User: Which surface of phenylacetic acid degradation b, from Bacillales, does this antibody Fv cover?

Target: MTAAQHRKTFDIFARVKRGDQLAHIGTVEAENEELAKVYASYTYDEEDWVEMVVVDRSELVWVRKPKWLFA

Starting design: VH: QVQLVQSGAEVKKPGSSVKVSCKASGGNFNNALISWVRQAPGQGLEYLGEVIVFKGLANYNKKFKGRVTITADKSTSTAYMELSSLRSEDTAVYYCARWDFRRSPSSPVPHYWGQGTMVTVSS VL: DVVMTQSPLSLPVTLGQPASISCRSSQSLYSSSRPAFLNWFQQRPGQSPRRLIYKTSTRDSGVPDRFSGSGSGTDFTLKISRVEAEDVGVYYCMQHNHPPHTFGQGTKLEIK

Modelled complex:
């Protein structure tokens, strides 16, 4: 993290219709949750999402870390 | 009809800065996301960063973080990309591209490009 | 960063014949039933790029139906069913599932 800017990574989960899984679709970087919501909505506006959620990656509680699953 | 018109070609010395403009017409500029992409002579495309005009929210390719600044001026419908500490490797055509936030589902997903701005960095 | 690798880098094609361009990502772009945010751009000689395909397989407005996109996970393909003279240019894939957005190296399509 640079001293000039404090940015967090947010994971984006979304679905296009009821009955679909709320699936990981991508990530954005932003200073806070409110800006992350704006950036996510613009960046992924190619699809007609009925639900979209941002999650601060630092809030995740890992059961198994990703480096164990490089596939 | 959306159009993006960029500023003219520039010749710069190493260590200086360049600021390229991208004037938009048509559509609602406040809804726009403006991206910047460059292409060195004979080479491929490289993403620099983008700005969401409404919020002035900018995001940058980490490769250029610290050297690139991307902004938008709502009053003139113009986006800017400034690249500092220029090196000869920064010689490229710089493009702006525009994507408008759809207010309505099922609306078209438009994507537009400017004509490009040649920036030459030489001693 | 997600690295996008295209092949071939140079693609000579006889007029009227099919062409196929491969794009492979260093990370899975999407592993569920949702399309990856994988775009294809065409850059004709002396022109700005233009988007042909978005969301892996959705043609942009005004793009002829001889262009099609497919793929999932790490492997994506752009196909041209019958190459026309106007298709000469360089084709780029790009992903925006993960920042920063990254492009493939480009594939130069030529008639011959």
């Amino acid at each position: 993290m640079t001293a000039a800017q404090h940015r967090k990574t947010f994971d984006i989960f979304a679905r296009v219709k009821r009955g679909d899984q709320l699936a990981h679709i991508g990530t954005v970087e932003a200073e806070n949750e409110e800006l992350a919501k704006v950036y996510a909505s613009y960046t992924y506006d190619e699809e007609d999402w009925v639900e979209m959620v941002v999650v601060d990656r630092s809030e995740l509680v890992w059961v198994r870390k990703p480096k164990w699953l490089f596939a | 009809q959306v159009q993006l018109v960029q500023s003219g070609a520039e010749v710069k010395k190493p260590g200086s800065s360049v600021k390229v403009s991208c004037k938009a017409s048509g559509g609602n500029f406040n809804n726009a996301l403006i991206s910047w992409v460059r292409q060195a002579p004979g080479q491929g495309l490289e993403y620099l960063g983008e700005v969401i005009v409404f919020k002035g929210l900018a995001n940058y390719n980490k490769k250029f973080k610290g050297r690139v600044t991307i902004t938008a001026d709502k009053s003139t419908s113009t986006a800017y990309m400034e690249l500092s500490s220029l090196r000869s490797e920064d010689t490229a055509v710089y493009y702006c591209a525009r994507w408008d936030f759809r207010r309505s589902p099922s609306s078209p997903v438009p994507h537009y490009w400017g004509q490009g701005t040649m920036v030459t960095v030489s001693s | 960063d997600v690295v996008m690798t295209q092949s071939p880098l140079s693609l000579p094609v006889t007029l009227g014949q099919p062409a196929s361009i491969s794009c492979r990502s260093s990370q899975s772009l999407y592993s569920s039933s949702r399309p990856a945010f994988l775009n294809w751009f065409q850059q004709r000689p002396g022109q700005s790029p233009r988007r042909l395909i978005y969301k892996t397989s959705t043609r942009d407005s005004g793009v002829p139906d001889r262009f099609s996109g497919s793929g999932s996970g790490t492997d994506f393909t752009l196909k041209i069913s019958r190459v026309e003279a106007e298709d000469v240019g360089v084709y780029y894939c790009m992903q925006h599932n993960h920042p920063p957005h990254t492009f493939g190296q480009g594939t130069k399509l030529e008639i011959k």

Reply: It covers a helix bearing Tyr39, Tyr42 and Tyr44, the acidic loop from Asp45 to Trp49, and a strand from His24 to Glu29. Binder residues carry VH or VL, unlabelled ones are the target's, and numbering is sequential along each chain. All structures and binding outcomes here are computed, not measured.

User: Is the effect of VH tryptophan 99 to arginine on affinity positive, negative, or null?

Reply: Positive, as predicted by the model. In CDR-H3, tryptophan only grazes Tyr42 and Glu46. Arginine hydrogen-bonds to the backbone of Tyr42 and Thr43 and forms a salt bridge with Glu46, so a cation seems to suit this junction of helix and acidic loop. This mutant becomes the working design.

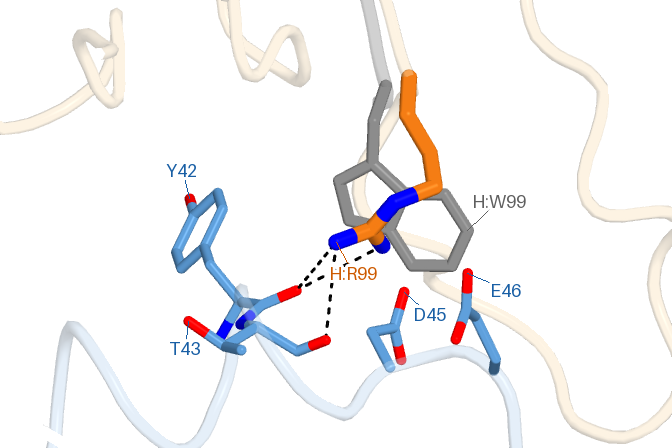
VH tryptophan 99 (gray) to arginine (orange), with target Tyr42, Thr43 and Glu46 in blue. Dashes in these pictures mark polar contacts in a single prediction; a bond that most other predictions lack is treated as absent in the text.

User: Might the VL histidine 96 to tyrosine mutant bind more poorly?

Reply: No; predicted binding is similar. Both residues hydrogen-bond from CDR-L3 to Tyr44 and Glu46, and tyrosine's extra packing against Glu46 brings no evident benefit. Histidine stays.

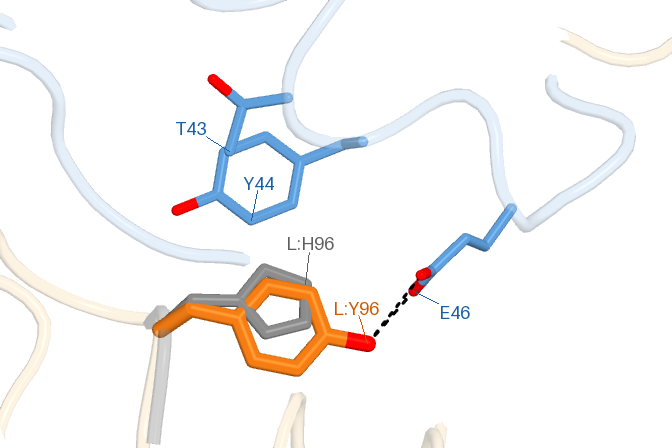
VL histidine 96 to tyrosine, beside target Tyr44 and Glu46.

User: Is the VL tyrosine 30 to phenylalanine mutant a stronger binder than the working design, or a weaker one?

Reply: Neither; it is modelled as equivalent. Contact between this CDR-L1 ring and His24 fades, suggesting that it and the hydroxyl contribute little. The edit is dropped.

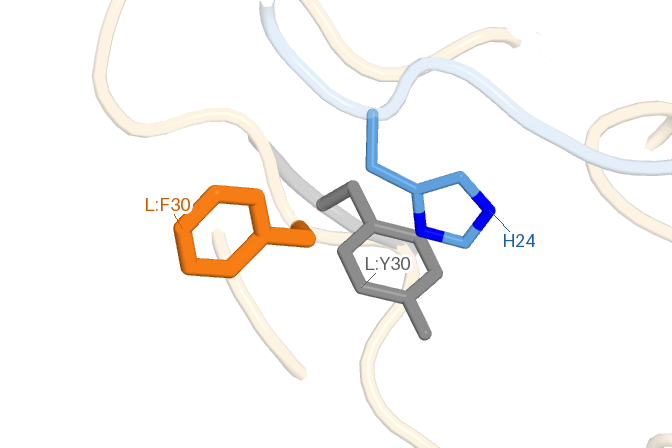
VL tyrosine 30 to phenylalanine, near target His24.

User: What is your verdict on VH serine 106 to isoleucine with VL asparagine 39 to leucine: help, hindrance, or neither?

Reply: A predicted hindrance. Isoleucine loses serine's hydrogen bonds to Asp48. VL position 39 hardly reaches Glu46 either way, but VH Arg99 loses its salt bridge there. Greasy side chains may disturb this polar network, though neither edit can be blamed alone. Both are dropped.

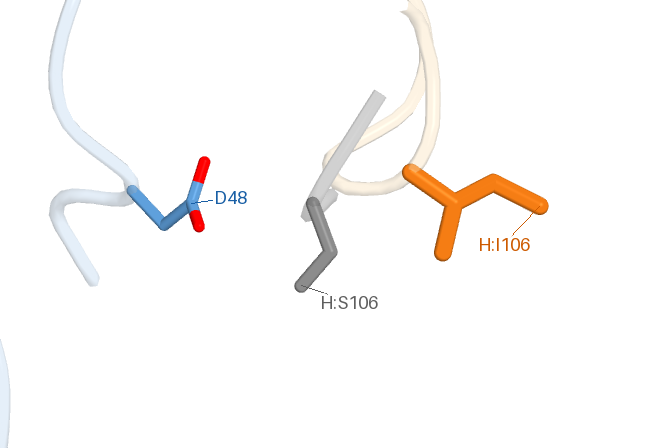
VH serine 106 to isoleucine, near target Asp48.

User: Is VH arginine 99 to glycine with VH serine 106 to alanine expected to enhance or reduce affinity?

Reply: Expected to reduce it. The edits remove side chains that bond to Tyr42, Thr43, Glu46 and Asp48, a plausible cause. However, the mutant cannot be placed reliably on the target, so its contacts are unknown. Neither edit is kept.

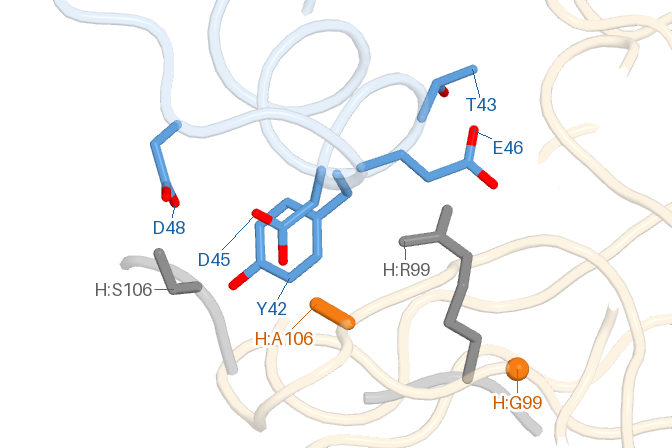
VH arginine 99 to glycine and serine 106 to alanine, with target Tyr42, Glu46 and Asp48.

User: Is VL lysine 55 to histidine expected to increase affinity?

Reply: No; a decrease is expected. This CDR-L2 lysine bonds to the Glu46 backbone and pairs with the charge of Glu47. Histidine, shorter and mostly neutral, hydrogen-bonds only to Glu47, probably a poor substitute. Lysine stays.

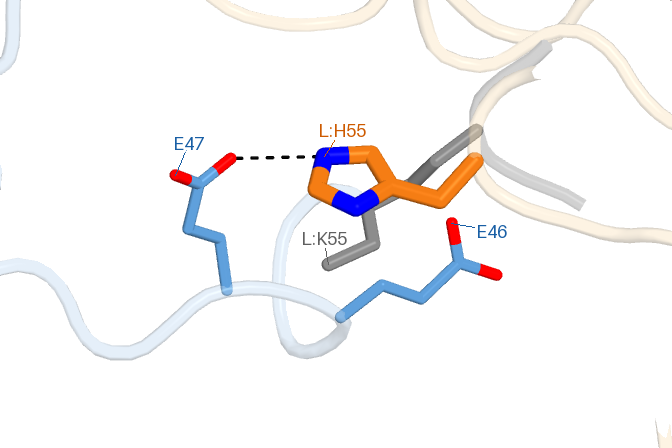
VL lysine 55 to histidine, beside target Glu46 and Glu47.

User: Does VL phenylalanine 37 to isoleucine have a positive, negative, or null effect?

Reply: Negative, in the prediction. The CDR-L1 ring lies against Tyr44, Glu46 and Trp49, whereas isoleucine reaches only Tyr44 and apparently underfills the space. Phenylalanine stays.

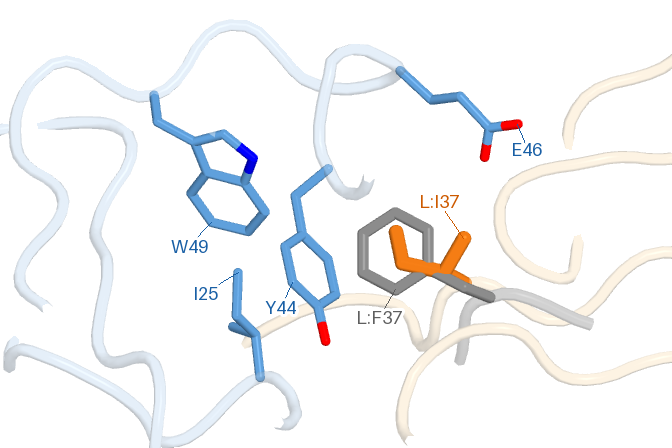
VL phenylalanine 37 to isoleucine, among target Tyr44, Glu46 and Trp49.

User: Might VL tyrosine 30 to arginine weaken binding?

Reply: No; similar binding is expected. Arginine merely brushes His24, where tyrosine rests, and finds no acidic partner. Positive charge seems to need the right location. The working design stands.

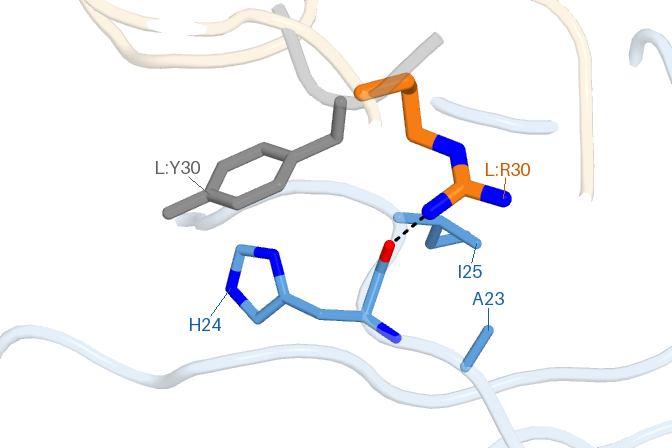
VL tyrosine 30 to arginine, near target Ala23, His24 and Ile25.

User: Which better describes the VL tyrosine 30 to leucine mutant: stronger or weaker?

Reply: Neither; computed binding is equivalent. Leucine trades contact with His24 for contact with Ile25, apparently an even exchange, and is not adopted.

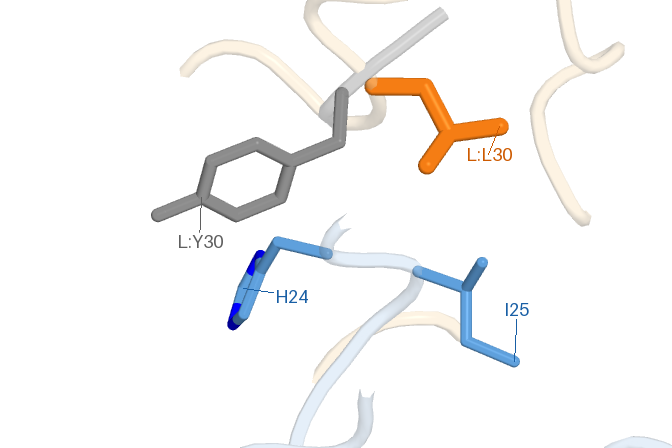
VL tyrosine 30 to leucine, beside target His24 and Ile25.

User: Is VH serine 106 to asparagine a help, a hindrance, or neither?

Reply: Neither, going by the prediction. This CDR-H3 position loses its side-chain hydrogen bond to Asp48 but keeps the one from its backbone, which may matter more. Serine stays.

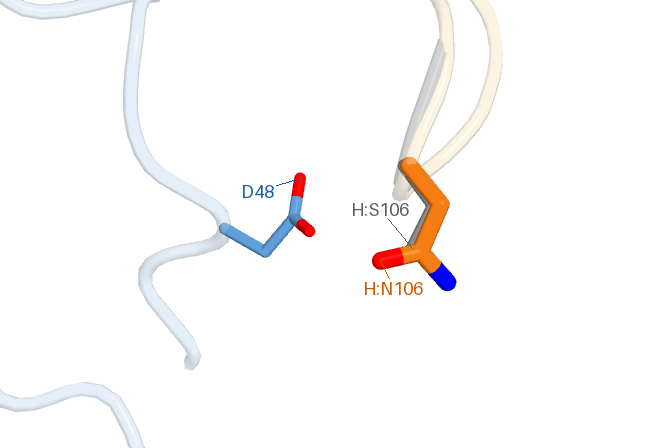
VH serine 106 to asparagine, beside target Asp48.

User: Is VH phenylalanine 101 to tyrosine with VL arginine 34 to tyrosine affinity-enhancing or affinity-reducing?

Reply: Expected to be enhancing. Either ring at VH position 101 meets Ser41, Tyr42 and Asp45. In CDR-L1, VL Tyr34 gives up arginine's salt bridge to Glu47 but still touches Val16 and Trp49, adds Arg15 and Ala23, and hydrogen-bonds to Asp20 and the Val16 backbone. That wider footprint could explain the gain, but neither edit is isolated. Both enter the working design.

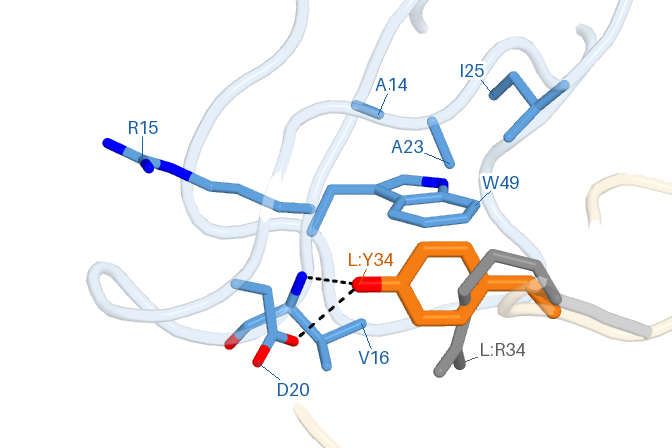
VL arginine 34 to tyrosine, among target Arg15, Val16, Asp20, Ala23 and Trp49.

User: Should VL phenylalanine 37 to tyrosine increase affinity?

Reply: No; a decrease is predicted. The ring keeps its partners and adds hydrogen bonds to Trp49 and the Tyr44 backbone, but VH contacts with Val38 and Ser41 disappear. Accommodating the hydroxyl may cost more than it returns, so phenylalanine remains.

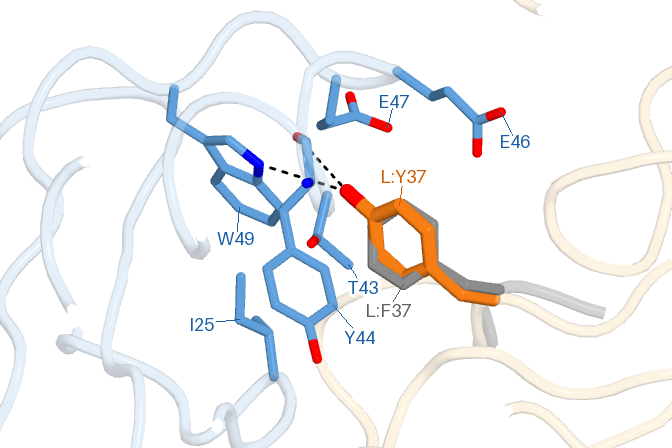
VL phenylalanine 37 to tyrosine, among target Tyr44, Glu46 and Trp49.

User: Is the effect of VL tyrosine 30 to proline positive, negative, or null?

Reply: Positive, by prediction. Tyrosine has no stable target contact in the current working design, while proline nestles against both His24 and Ile25. Its compact ring may fit the strand better and stiffen the loop. Proline is carried forward.

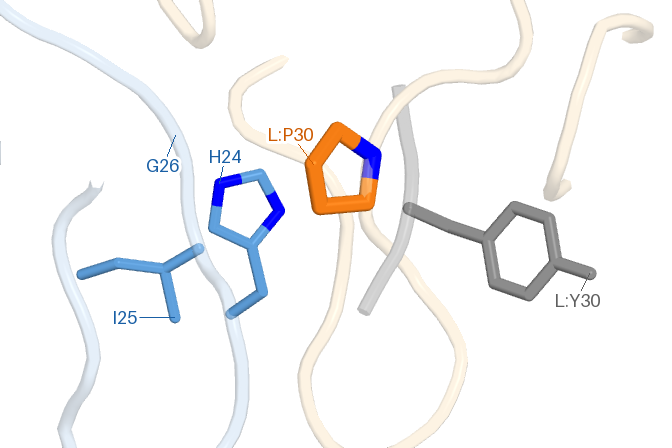
VL tyrosine 30 to proline, beside target His24, Ile25 and Gly26.

User: Might the VL proline 99 to leucine mutant bind more poorly?

Reply: Yes, far poorer binding is expected. Both residues lie along Thr27, Val28 and Glu29, so local contacts do not explain it. Elsewhere some contacts form, while VL Tyr34 loses Arg15 and its bond to Val16. Proline perhaps holds CDR-L3 in shape, and it stays.

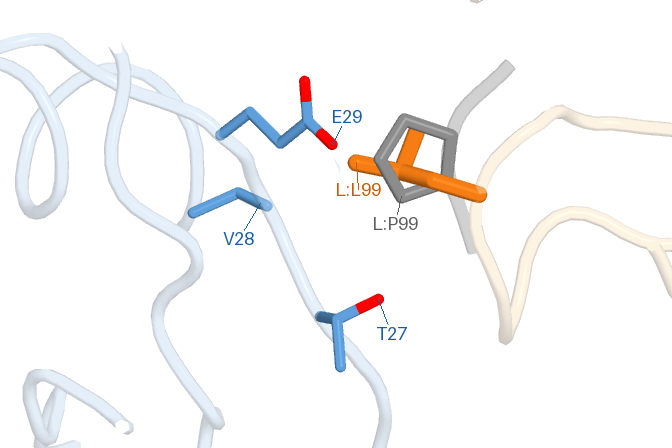
VL proline 99 to leucine, along target Thr27, Val28 and Glu29.

User: Does VH arginine 102 to histidine make a stronger binder or a weaker one?

Reply: Neither; predicted binding is equivalent. Histidine still hydrogen-bonds to Asp45 but loses the salt bridges to Asp45 and Asp48, which therefore look dispensable. The edit is not kept.

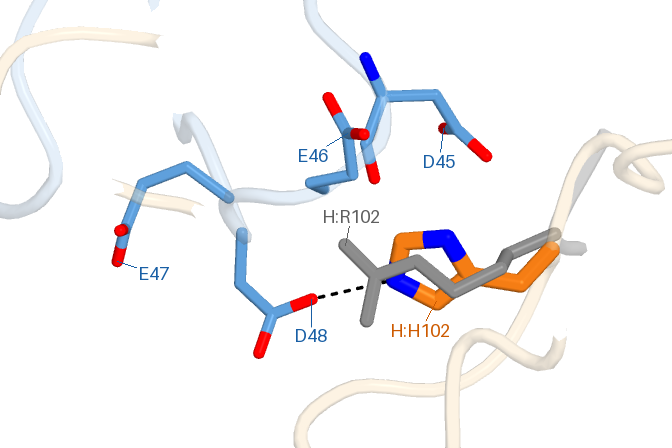
VH arginine 102 to histidine, near target Asp45, Glu47 and Asp48.

User: What is your verdict on VH leucine 33 to histidine?

Reply: A hindrance, as modelled. Both residues touch Tyr42 from CDR-H1, but with histidine, VH Arg99 loses its hold on Thr43 and Glu46. The polar ring may do its harm indirectly, by unsettling that arginine. Leucine stays.

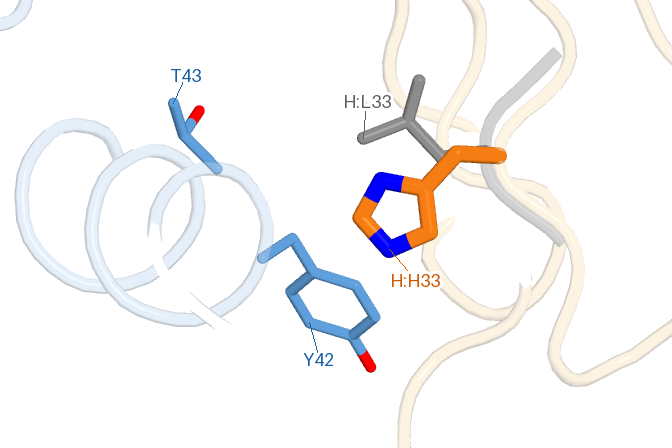
VH leucine 33 to histidine, beside target Tyr42 and Thr43.

User: Is VH tyrosine 101 to glutamine expected to enhance or reduce affinity?

Reply: Expected to do neither. Glutamine loses Ser41 and Asp45 but stays against Tyr42 and adds a hydrogen bond to it, which may compensate. Tyrosine is retained.

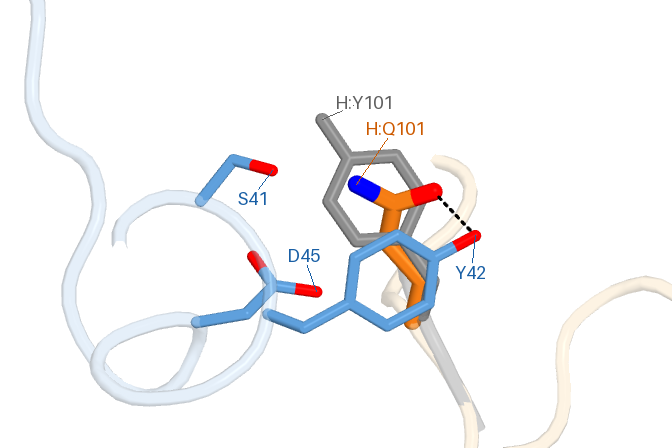
VH tyrosine 101 to glutamine, near target Ser41, Tyr42 and Asp45.

User: With VL Pro30 present, is VL phenylalanine 37 to tyrosine expected to increase affinity?

Reply: No; a decrease is again expected. This time tyrosine makes no hydrogen bonds to the target and loses contact with Trp49, further suggesting that a hydroxyl fits poorly here. Phenylalanine stays.

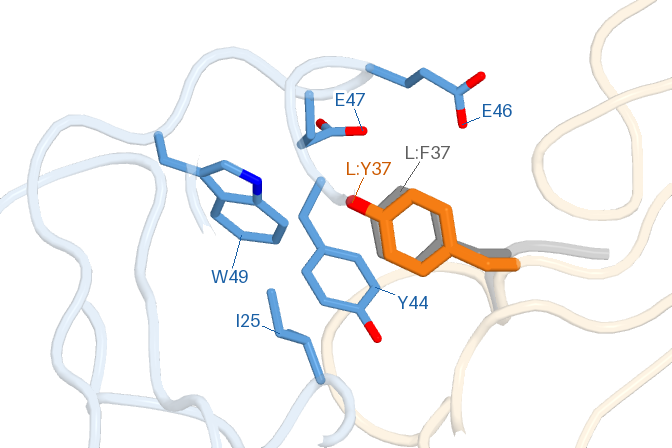
VL phenylalanine 37 to tyrosine, with target Tyr44, Glu46 and Trp49.

User: Which design ranks highest overall?

Reply: The one combining VH Arg99 and VH Tyr101 with VL Pro30 and VL Tyr34. It is predicted to bind far better than the start, with moderate confidence in the modelled interface.

Its sequence: VH: QVQLVQSGAEVKKPGSSVKVSCKASGGNFNNALISWVRQAPGQGLEYLGEVIVFKGLANYNKKFKGRVTITADKSTSTAYMELSSLRSEDTAVYYCARRDYRRSPSSPVPHYWGQGTMVTVSS VL: DVVMTQSPLSLPVTLGQPASISCRSSQSLPSSSYPAFLNWFQQRPGQSPRRLIYKTSTRDSGVPDRFSGSGSGTDFTLKISRVEAEDVGVYYCMQHNHPPHTFGQGTKLEIK

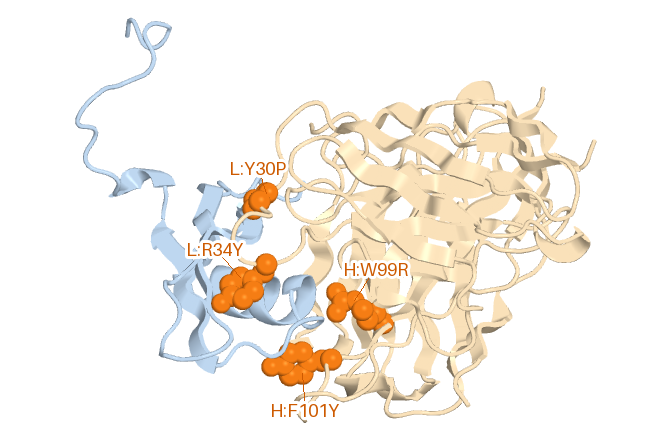
The whole final complex, with the target pale blue, the binder pale orange and side chains that differ from the start as orange spheres.

User: What does this target want from a binder?

Reply: The predictions favor long, positive side chains at VH 99 and VL 55, facing Glu46 and Glu47, although the charge at VH 102 is replaceable. They favor leucine at VH 33 against Tyr42, phenylalanine at VL 37 against Tyr44 and Trp49, and prolines at VL 30 and VL 99 along the strand. Tyrosines at VL 34 and VH 101 are favored as a pair, though glutamine serves equally at VH 101. Small polar residues suit VH 106, and VL 96 accepts histidine or tyrosine.

They disfavor leucine at VL 99 most strongly. They also argue against shrinking VL Phe37 or giving it a hydroxyl, and against edits that break the salt bridge from VH Arg99 to Glu46, even indirectly.